# Modelled substitutions in a helical minibinder against the transglycosylase RlpA

## The target and its site

The target is RlpA, an endolytic peptidoglycan transglycosylase from Gammaproteobacteria; the sequence shown may be one domain of it. Enzymes of this family cut the glycan strands of the bacterial cell wall.

Target sequence: MLKISLRGLLFSIFCASSSFVYAAEEGIASYYSDVFQGKKTASGSVYDRNKLTGAHKKIPFGTKVKITDLKNNKSVIVTITDRGPYSKKRIVDLSYAAAKEIDLIKAGISKVKLEIIE

The binder is a 67-residue minibinder with three helices.

Starting binder sequence: DEDEEEEIDKAIRLYRKLRKKFKKEFRKMVKDLGLSDEEVEDAFIELMNLPPIRALVEAIVDALLAQ

Predicted starting complex, target first:
Amino acid sequence: MLKISLRGLLFSIFCASSSFVYAAEEGIASYYSDVFQGKKTASGSVYDRNKLTGAHKKIPFGTKVKITDLKNNKSVIVTITDRGPYSKKRIVDLSYAAAKEIDLIKAGISKVKLEIIE
Amino acid sequence: DEDEEEEIDKAIRLYRKLRKKFKKEFRKMVKDLGLSDEEVEDAFIELMNLPPIRALVEAIVDALLAQ
């Protein structure tokens, strides 16, 4: 017998929709210089240009985020492992491998959307 | 909101304009070093990504936007 109140059903629908990507941020992405290869990040991990990682001012370490280049619509999923960039307009620094996947290397910067995935 | 997005777009346009001008001057400076076009391109990309150079370019863009 279905005894769930309408309020309970609406709460379930809201919770299900809130499991999708929810927080979004737009800004400028850049990527790590090779001078950082092998250096310790703010999370304590070692920066490896071949891993899919990123730096963000506030997002907790270990969080997966999707970075979409708004000009070419290529995207990459990275793990946040570091802090920074400390700039008003730059919102994320990508590892070399992540930047390569969205064709960021040649241009140096691009406008991106950042979405937290979990 | 709309003002933030317009400012970001302006910043990117200014950055790209500066980058193009810097690349042209860089090519002139190194033309007699016997580098291939690919080697020149790669060297320029690495130069522009060095932390102090990135900071300088960002500062110039910010100053131009403040006018």

Every structure here is computed, and every change in binding is a prediction, not a measurement.

The site combines strand residues Glu26 to Ile28, Tyr31, Ser110 and Lys111, a helix at Asp34 to Phe36, another at Ile105 to Ala107, and loops carrying Ser33, Ser87, Lys89 and Arg90. It is greasy in places and rich in positive charge. In the starting model, binder helix 1 lies along Ile28, Lys89 and Lys111, while helices 2 and 3 cover Tyr31, Ser33, Phe36 and Arg90. The starting binder is the first template; each variant is compared with the current template.

## Helix 3 at Arg90 and helix 1 at Lys111

The first variant changes arginine 54 to aspartate. Arg54, on binder helix 3, sits close to target Arg90, like charge facing like. When it comes to this substitution, predicted binding gets better, and the variant becomes the template. Asp54 now forms a salt bridge with Arg90, so swapping repulsion for attraction is the likely reason. Binder Asn49 also shifts its side-chain hydrogen bonds from the backbone of Tyr32 to that of Tyr31 and Ser33.

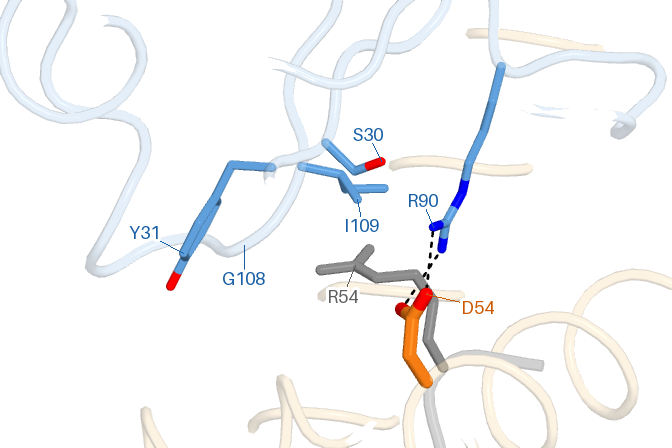
Arginine 54 to aspartate, with the old side chain in gray, the new one in orange and target residues Ser30, Tyr31, Arg90, Gly108 and Ile109 in blue. Dashes in these pictures mark polar contacts in a single prediction; only those that persist from model to model count as bonds in the text.

The next variant pairs glutamate 5 to leucine with glutamate 7 to tyrosine, both on helix 1. Glu5 lies near target Glu26 but also pairs with Lys111; Glu7 forms a salt bridge with Lys89. If both substitutions were made, binding would probably be severely compromised, so the template stays. Leu5 rests against Glu26 and Tyr7 against Lys89, but neither can replace a negative charge, which may explain the loss. The two effects are not separated.

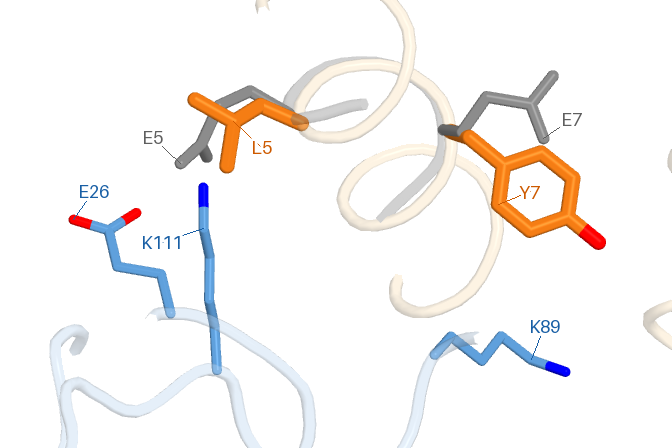
Glutamate 5 to leucine and glutamate 7 to tyrosine, near target residues Glu26, Lys89 and Lys111.

Another helix 1 pair follows: glutamate 5 to glutamine and tyrosine 15 to lysine. Glu5 has the surroundings just described, and Tyr15 lies against target Ile109. The computed verdict is strongly destabilizing for binding, and the template is kept. The model offers no trustworthy placement for this variant, so its new contacts cannot be read. Replacing an aromatic ring with a charged chain beside an isoleucine is a plausible part of the problem.

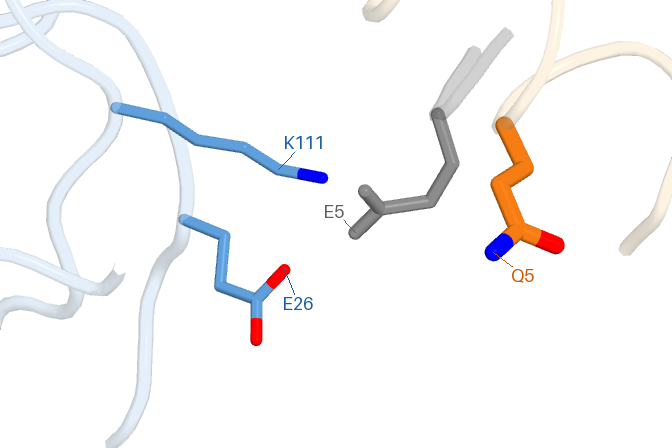
Glutamate 5 to glutamine, laid onto the earlier design's pose, near target residues Glu26 and Lys111.

## Helix 3 facing Ser87, Lys89 and Arg90, and its neighbours

Here glutamate 58 to aspartate is made alone. Glu58, on helix 3, hydrogen-bonds to target Ser87 and both pairs with and lies against Arg90. When it comes to this substitution, predicted binding gets much worse; the template is unchanged. Asp58 keeps the hydrogen bond and the salt bridge but no longer lies against Arg90, perhaps because its side chain is shorter. The Asn49 hydrogen bonds to Tyr31 and Ser33 also disappear.

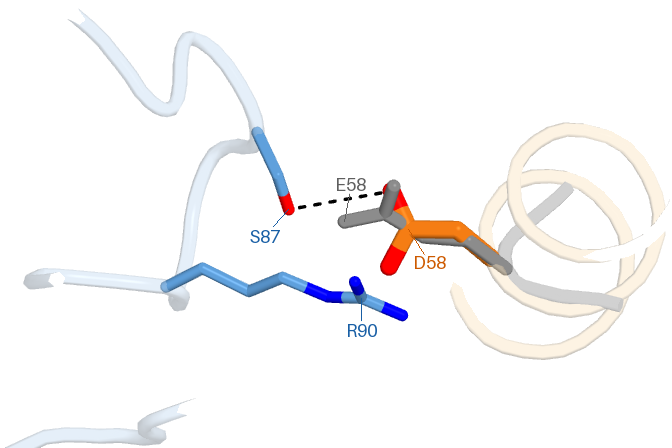
Glutamate 58 to aspartate, near target residues Ser87 and Arg90.

This variant joins isoleucine 45 to aspartate, on helix 2, with aspartate 54 to tyrosine. Ile45 only grazes target Tyr31, Ile105 and Lys106, while Asp54 holds its salt bridge with Arg90. If both were made, binding would probably be heavily compromised, and the template remains. No reliable pose emerges to show new contacts. Tyrosine cannot supply the acid's charge, which may contribute, but the pair cannot be untangled.

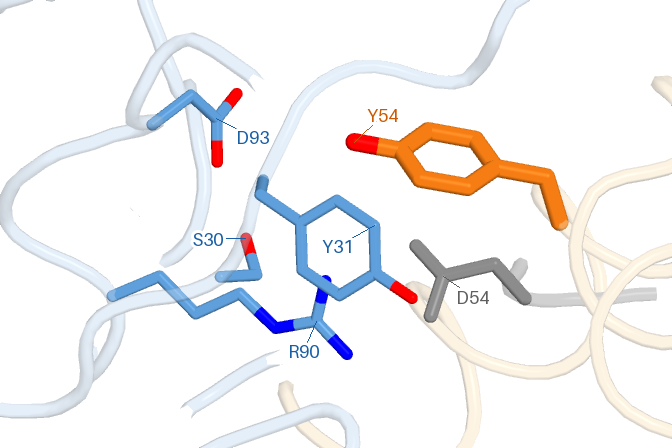
Aspartate 54 to tyrosine, laid onto the earlier design's pose, near target residues Ser30, Tyr31, Arg90 and Asp93.

Next come isoleucine 8 to aspartate, on helix 1, and aspartate 54 to glycine. Ile8 lies against target Ile28 and Lys111; Asp54 pairs with Arg90. As modelled, the verdict is strongly destabilizing for binding, so neither substitution is carried forward. The variant's pose is too uncertain to describe. A charge facing Ile28 and a missing acid opposite Arg90 are both plausible costs, with no way to divide them.

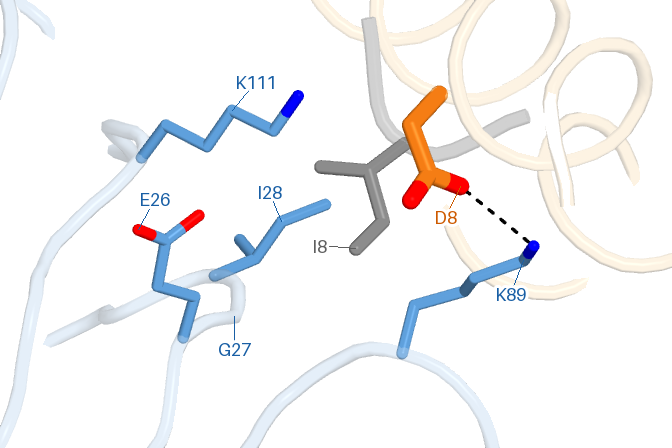
Isoleucine 8 to aspartate, near target residues Glu26, Gly27, Ile28, Lys89 and Lys111.

Leucine 65 to glutamate tests the far end of helix 3, where Leu65 makes only slight contact with target Lys89. When it comes to this single substitution, predicted binding gets much worse, and the template holds. Glu65 actually gains a salt bridge with Lys89, so the local contact does not explain the result. The Asn49 hydrogen bonds to Tyr31 and Ser33 are lost, though why is unclear.

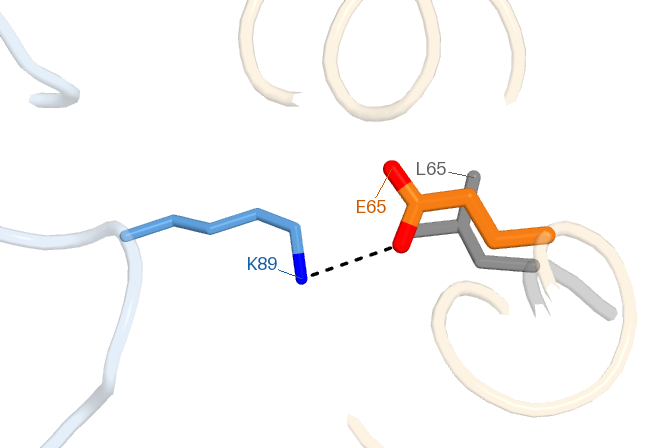
Leucine 65 to glutamate, near target residue Lys89.

Glutamate 58 to aspartate returns, now with leucine 56 to alanine. Leu56 has no steady contact with the target; Glu58 still engages Ser87 and Arg90. If the two were made together, predicted binding would probably be untouched, and the template stays. Asp58 again keeps its hydrogen bond and salt bridge, and Asn49 loses only its bond to Ser33. The smaller Ala56 seems to offset the cost seen with aspartate 58 alone, but the contacts do not show how.

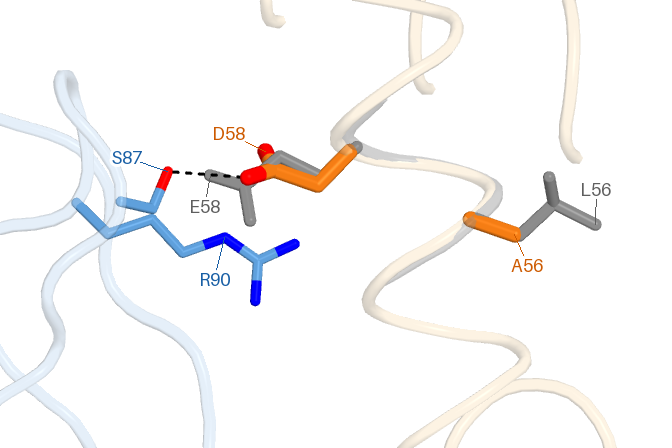
Glutamate 58 to aspartate and leucine 56 to alanine, near target residues Ser87 and Arg90.

In this variant aspartate 54 and glutamate 58 both become serine. Together the two acids form salt bridges with Arg90, and Glu58 also bonds to Ser87. The predicted verdict is strongly destabilizing for binding; the template is retained. Ser54 finds no steady partner and Ser58 merely brushes Arg90. Losing both negative charges beside an arginine is the likely reason.

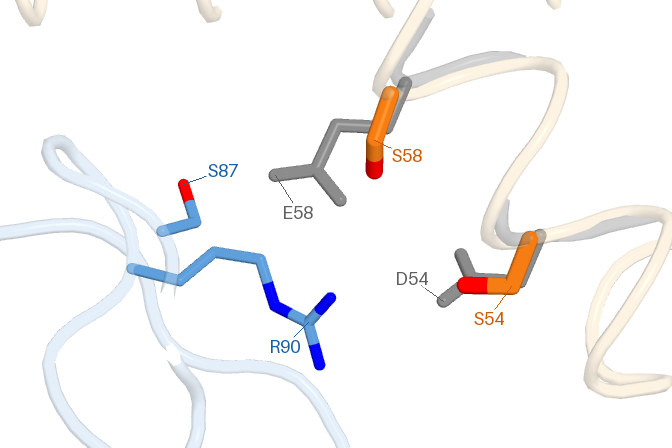
Glutamate 58 to serine and aspartate 54 to serine, near target residues Ser87 and Arg90.

The same two positions now take aspartate 54 to tryptophan and glutamate 58 to glutamine, replacing the same pair of acids. When it comes to this combination, predicted binding gets much worse, leaving the template in place. Trp54 lies against Ser30, Arg90 and Ile109, and Gln58 hydrogen-bonds to Arg90. Added aromatic surface and a neutral hydrogen bond apparently do not make up for the missing charges.

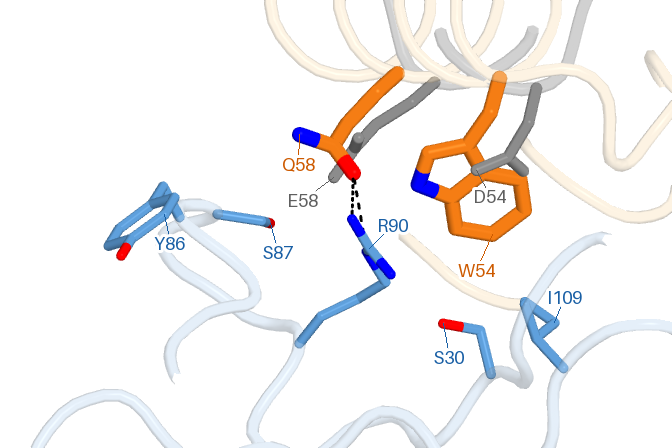
Aspartate 54 to tryptophan and glutamate 58 to glutamine, near target residues Ser30, Tyr86, Ser87, Arg90 and Ile109.

Aspartate 54 to serine is then made alone, with Glu58 intact. The residue at stake is the one pairing with Arg90. If this substitution were made, binding would probably be compromised, plainly but less than in the double-serine variant; the template stays. Ser54 has no steady target contact, so the lost salt bridge is the simplest explanation.

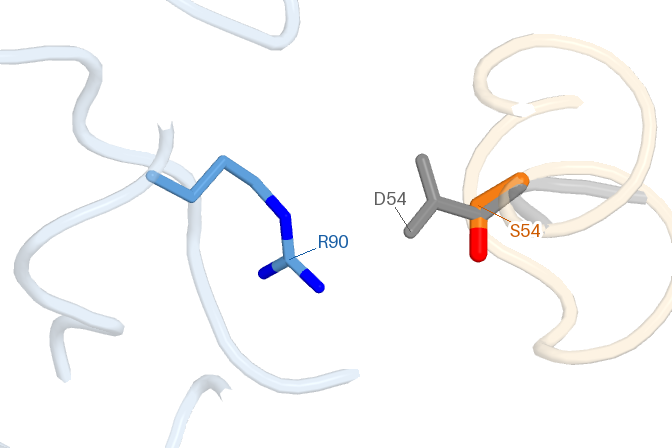
Aspartate 54 to serine, near target residue Arg90.

## The Lys89 edge and the Lys106–Ala107 backbone

This variant changes arginine 16 to glutamine on helix 1 and aspartate 62 to glutamate on helix 3. Arg16 sits near target Lys71, another positive charge, and Asp62 has no steady contact in the current template. The modelled verdict is stabilizing for binding, and both substitutions enter the template. Gln16 hydrogen-bonds to the backbone of Ala107, and Glu62, with its longer side chain, forms a salt bridge with Lys89. Either could help; the gain belongs to the pair.

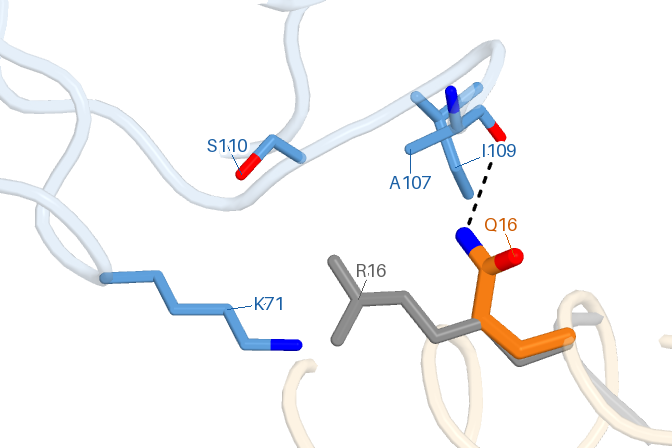
Arginine 16 to glutamine, near target residues Lys71, Ala107, Ile109 and Ser110.

Glutamate 62 to leucine now comes with leucine 65 to phenylalanine. Glu62 pairs with Lys89, which Leu65 only lightly touches. When it comes to this pair, predicted binding gets much worse, and the template is kept. Neither new side chain holds a steady target contact, although Ile45 settles against Ile105 and Lys106. Loss of the charge facing Lys89 is a reasonable suspect.

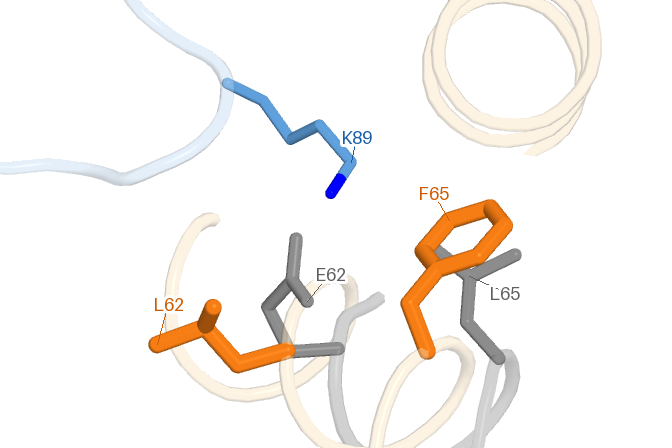
Glutamate 62 to leucine and leucine 65 to phenylalanine, near target residue Lys89.

Back on helix 1, alanine 11 becomes methionine and arginine 19 becomes phenylalanine. Ala11 lies against Lys89; Arg19 hydrogen-bonds to the backbone of Lys106 and rests on Ala107. If both were made, binding would probably be badly compromised, so the template stands. The model gives no dependable pose. Phenylalanine's side chain cannot form the hydrogen bond that arginine makes, which may matter, though the bulkier Met11 could also contribute.

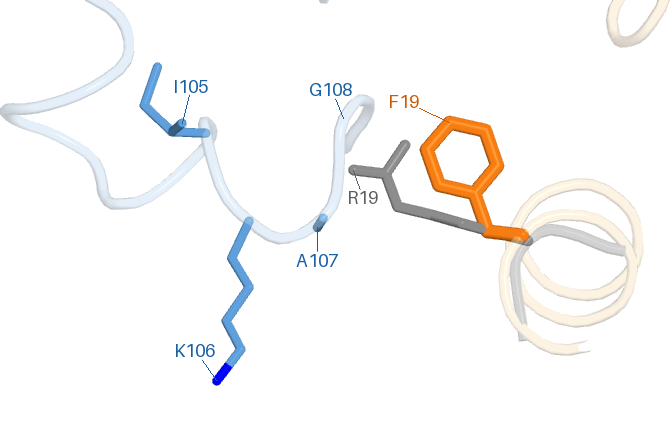
Arginine 19 to phenylalanine, laid onto the earlier design's pose, near target residues Ile105, Lys106, Ala107 and Gly108.

## Residues away from the target, and the ends of helix 1

Aspartate 32 to glutamate falls in a binder loop with no steady target contact. The computed verdict is neutral for binding, and the template does not change. Glu32 also reaches nothing on the target, and the charge is the same, which fits the absence of an effect.

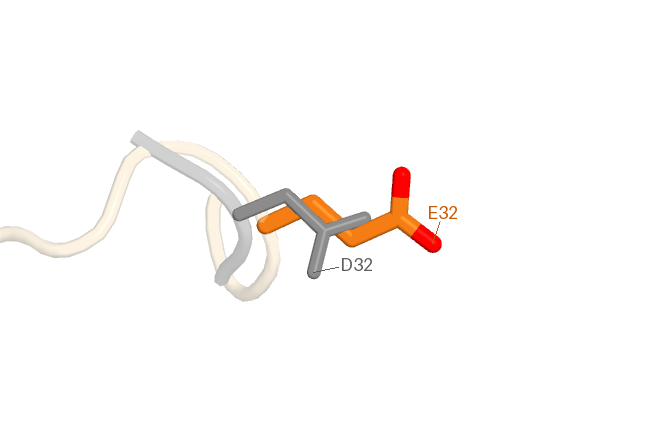
Aspartate 32 to glutamate, with no target residue close enough to be drawn.

Tyrosine 15 to isoleucine is paired with glutamate 58 to tyrosine. Tyr15 covers Ile109, and Glu58 engages Ser87 and Arg90. When it comes to these substitutions, predicted binding gets much worse, and the template remains. The pose is not firm enough to give new contacts. The loss of Glu58's charge is a likely contributor, while the share due to position 15 stays open.

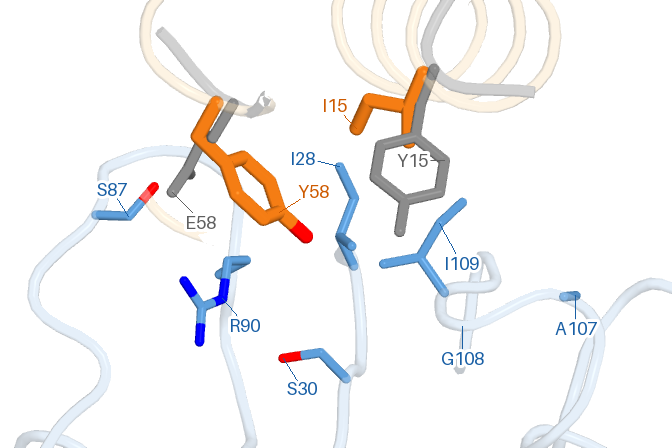
Glutamate 58 to tyrosine and tyrosine 15 to isoleucine, near target residues Ile28, Ser30, Ser87, Arg90, Ala107, Gly108 and Ile109.

The following variant alters aspartate 1 to serine, in the N-terminal loop, and glutamate 46 to lysine, on helix 2. Neither original residue has a steady target contact. If both were made, binding would probably be improved, and they join the template. Ser1 and Lys46 do not contact the target steadily either, so the interface offers no explanation and neither can be singled out.

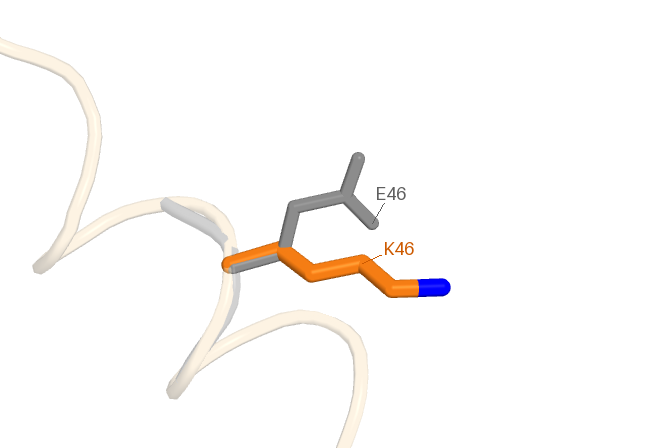
Glutamate 46 to lysine, with no target residue close enough to be drawn.

Glutamate 5 to asparagine and glutamate 62 to glutamine remove two acids at once. Glu5 pairs with Lys111 despite nearby Glu26, and Glu62 pairs with Lys89. The predicted verdict is neutral for binding, so the template stays as it is. Asn5 hydrogen-bonds to Lys111, Gln62 just reaches Lys89, and Ile45 rests on Lys106. Polar replacements that retain some contact may be enough here.

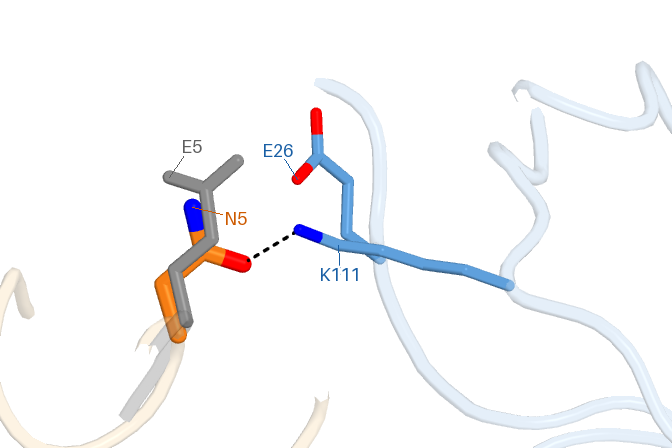
Glutamate 5 to asparagine, near target residues Glu26 and Lys111.

The last variant sets tyrosine 15 to leucine beside glutamate 58 to serine. The original pair covers Ile109 and holds Ser87 and Arg90. When it comes to this combination, predicted binding gets much worse, and the template is final. Again no clear placement emerges. Serine cannot replace the charge of Glu58, and leucine lacks tyrosine's aromatic ring; either may contribute.

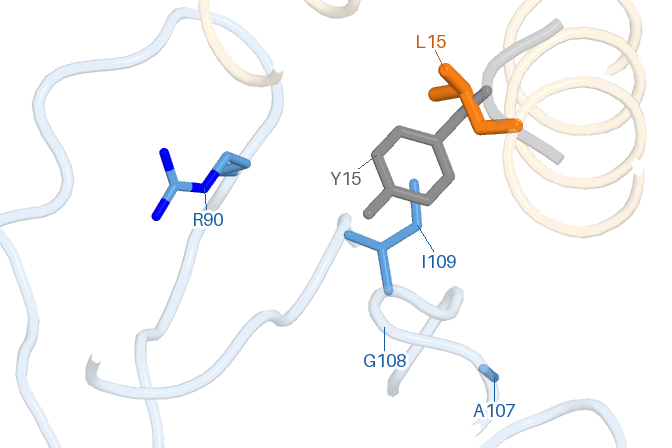
Tyrosine 15 to leucine, near target residues Arg90, Ala107, Gly108 and Ile109.

The overall best design carries serine 1, glutamine 16, lysine 46, aspartate 54 and glutamate 62, and is predicted to bind far better than the starting binder.

Final binder sequence: SEDEEEEIDKAIRLYQKLRKKFKKEFRKMVKDLGLSDEEVEDAFIKLMNLPPIDALVEAIVEALLAQ

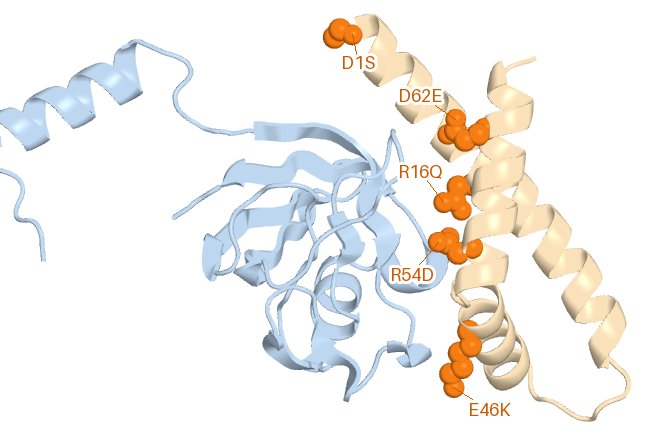
The whole final complex, with the target in pale blue, the binder in pale orange and the side chains that differ from the start as orange spheres.

## What this target wants from a binder

The predictions favor acids on helix 3 opposite Arg90. Position 54 is the clearest case: arginine to aspartate helps alone, and aspartate to serine hurts alone. Position 58 favors glutamate. Even aspartate is costly there by itself, although alanine 56 appears to relieve that cost, and the serine, glutamine and tyrosine variants all fare badly alongside other changes.

Around Lys89 and Lys111, acids at positions 5, 7 and 62 suit the positive charge, but the evidence is softer. Asparagine 5 with glutamine 62 is tolerated, whereas the variants carrying leucine at either position do poorly, each with a second substitution. An extra acid at position 65 is disfavored despite its salt bridge with Lys89.

On helix 1, the models favor keeping isoleucine 8 against Ile28, tyrosine 15 against Ile109, and arginine 19 at the Lys106–Ala107 backbone, though each is tested only in combination. Glutamine 16 is a promising partner for that backbone. Isoleucine 12, asparagine 49 and proline 51 also make contacts in the final model but are never varied, so their importance is untested.

What to avoid, on these predictions, is positive charge facing Arg90, loss of the acids at 54 and 58, and the assumption that one new contact guarantees a gain. Positions 1 and 46 add a caution: substitutions far from the target can accompany a predicted improvement that the interface does not explain.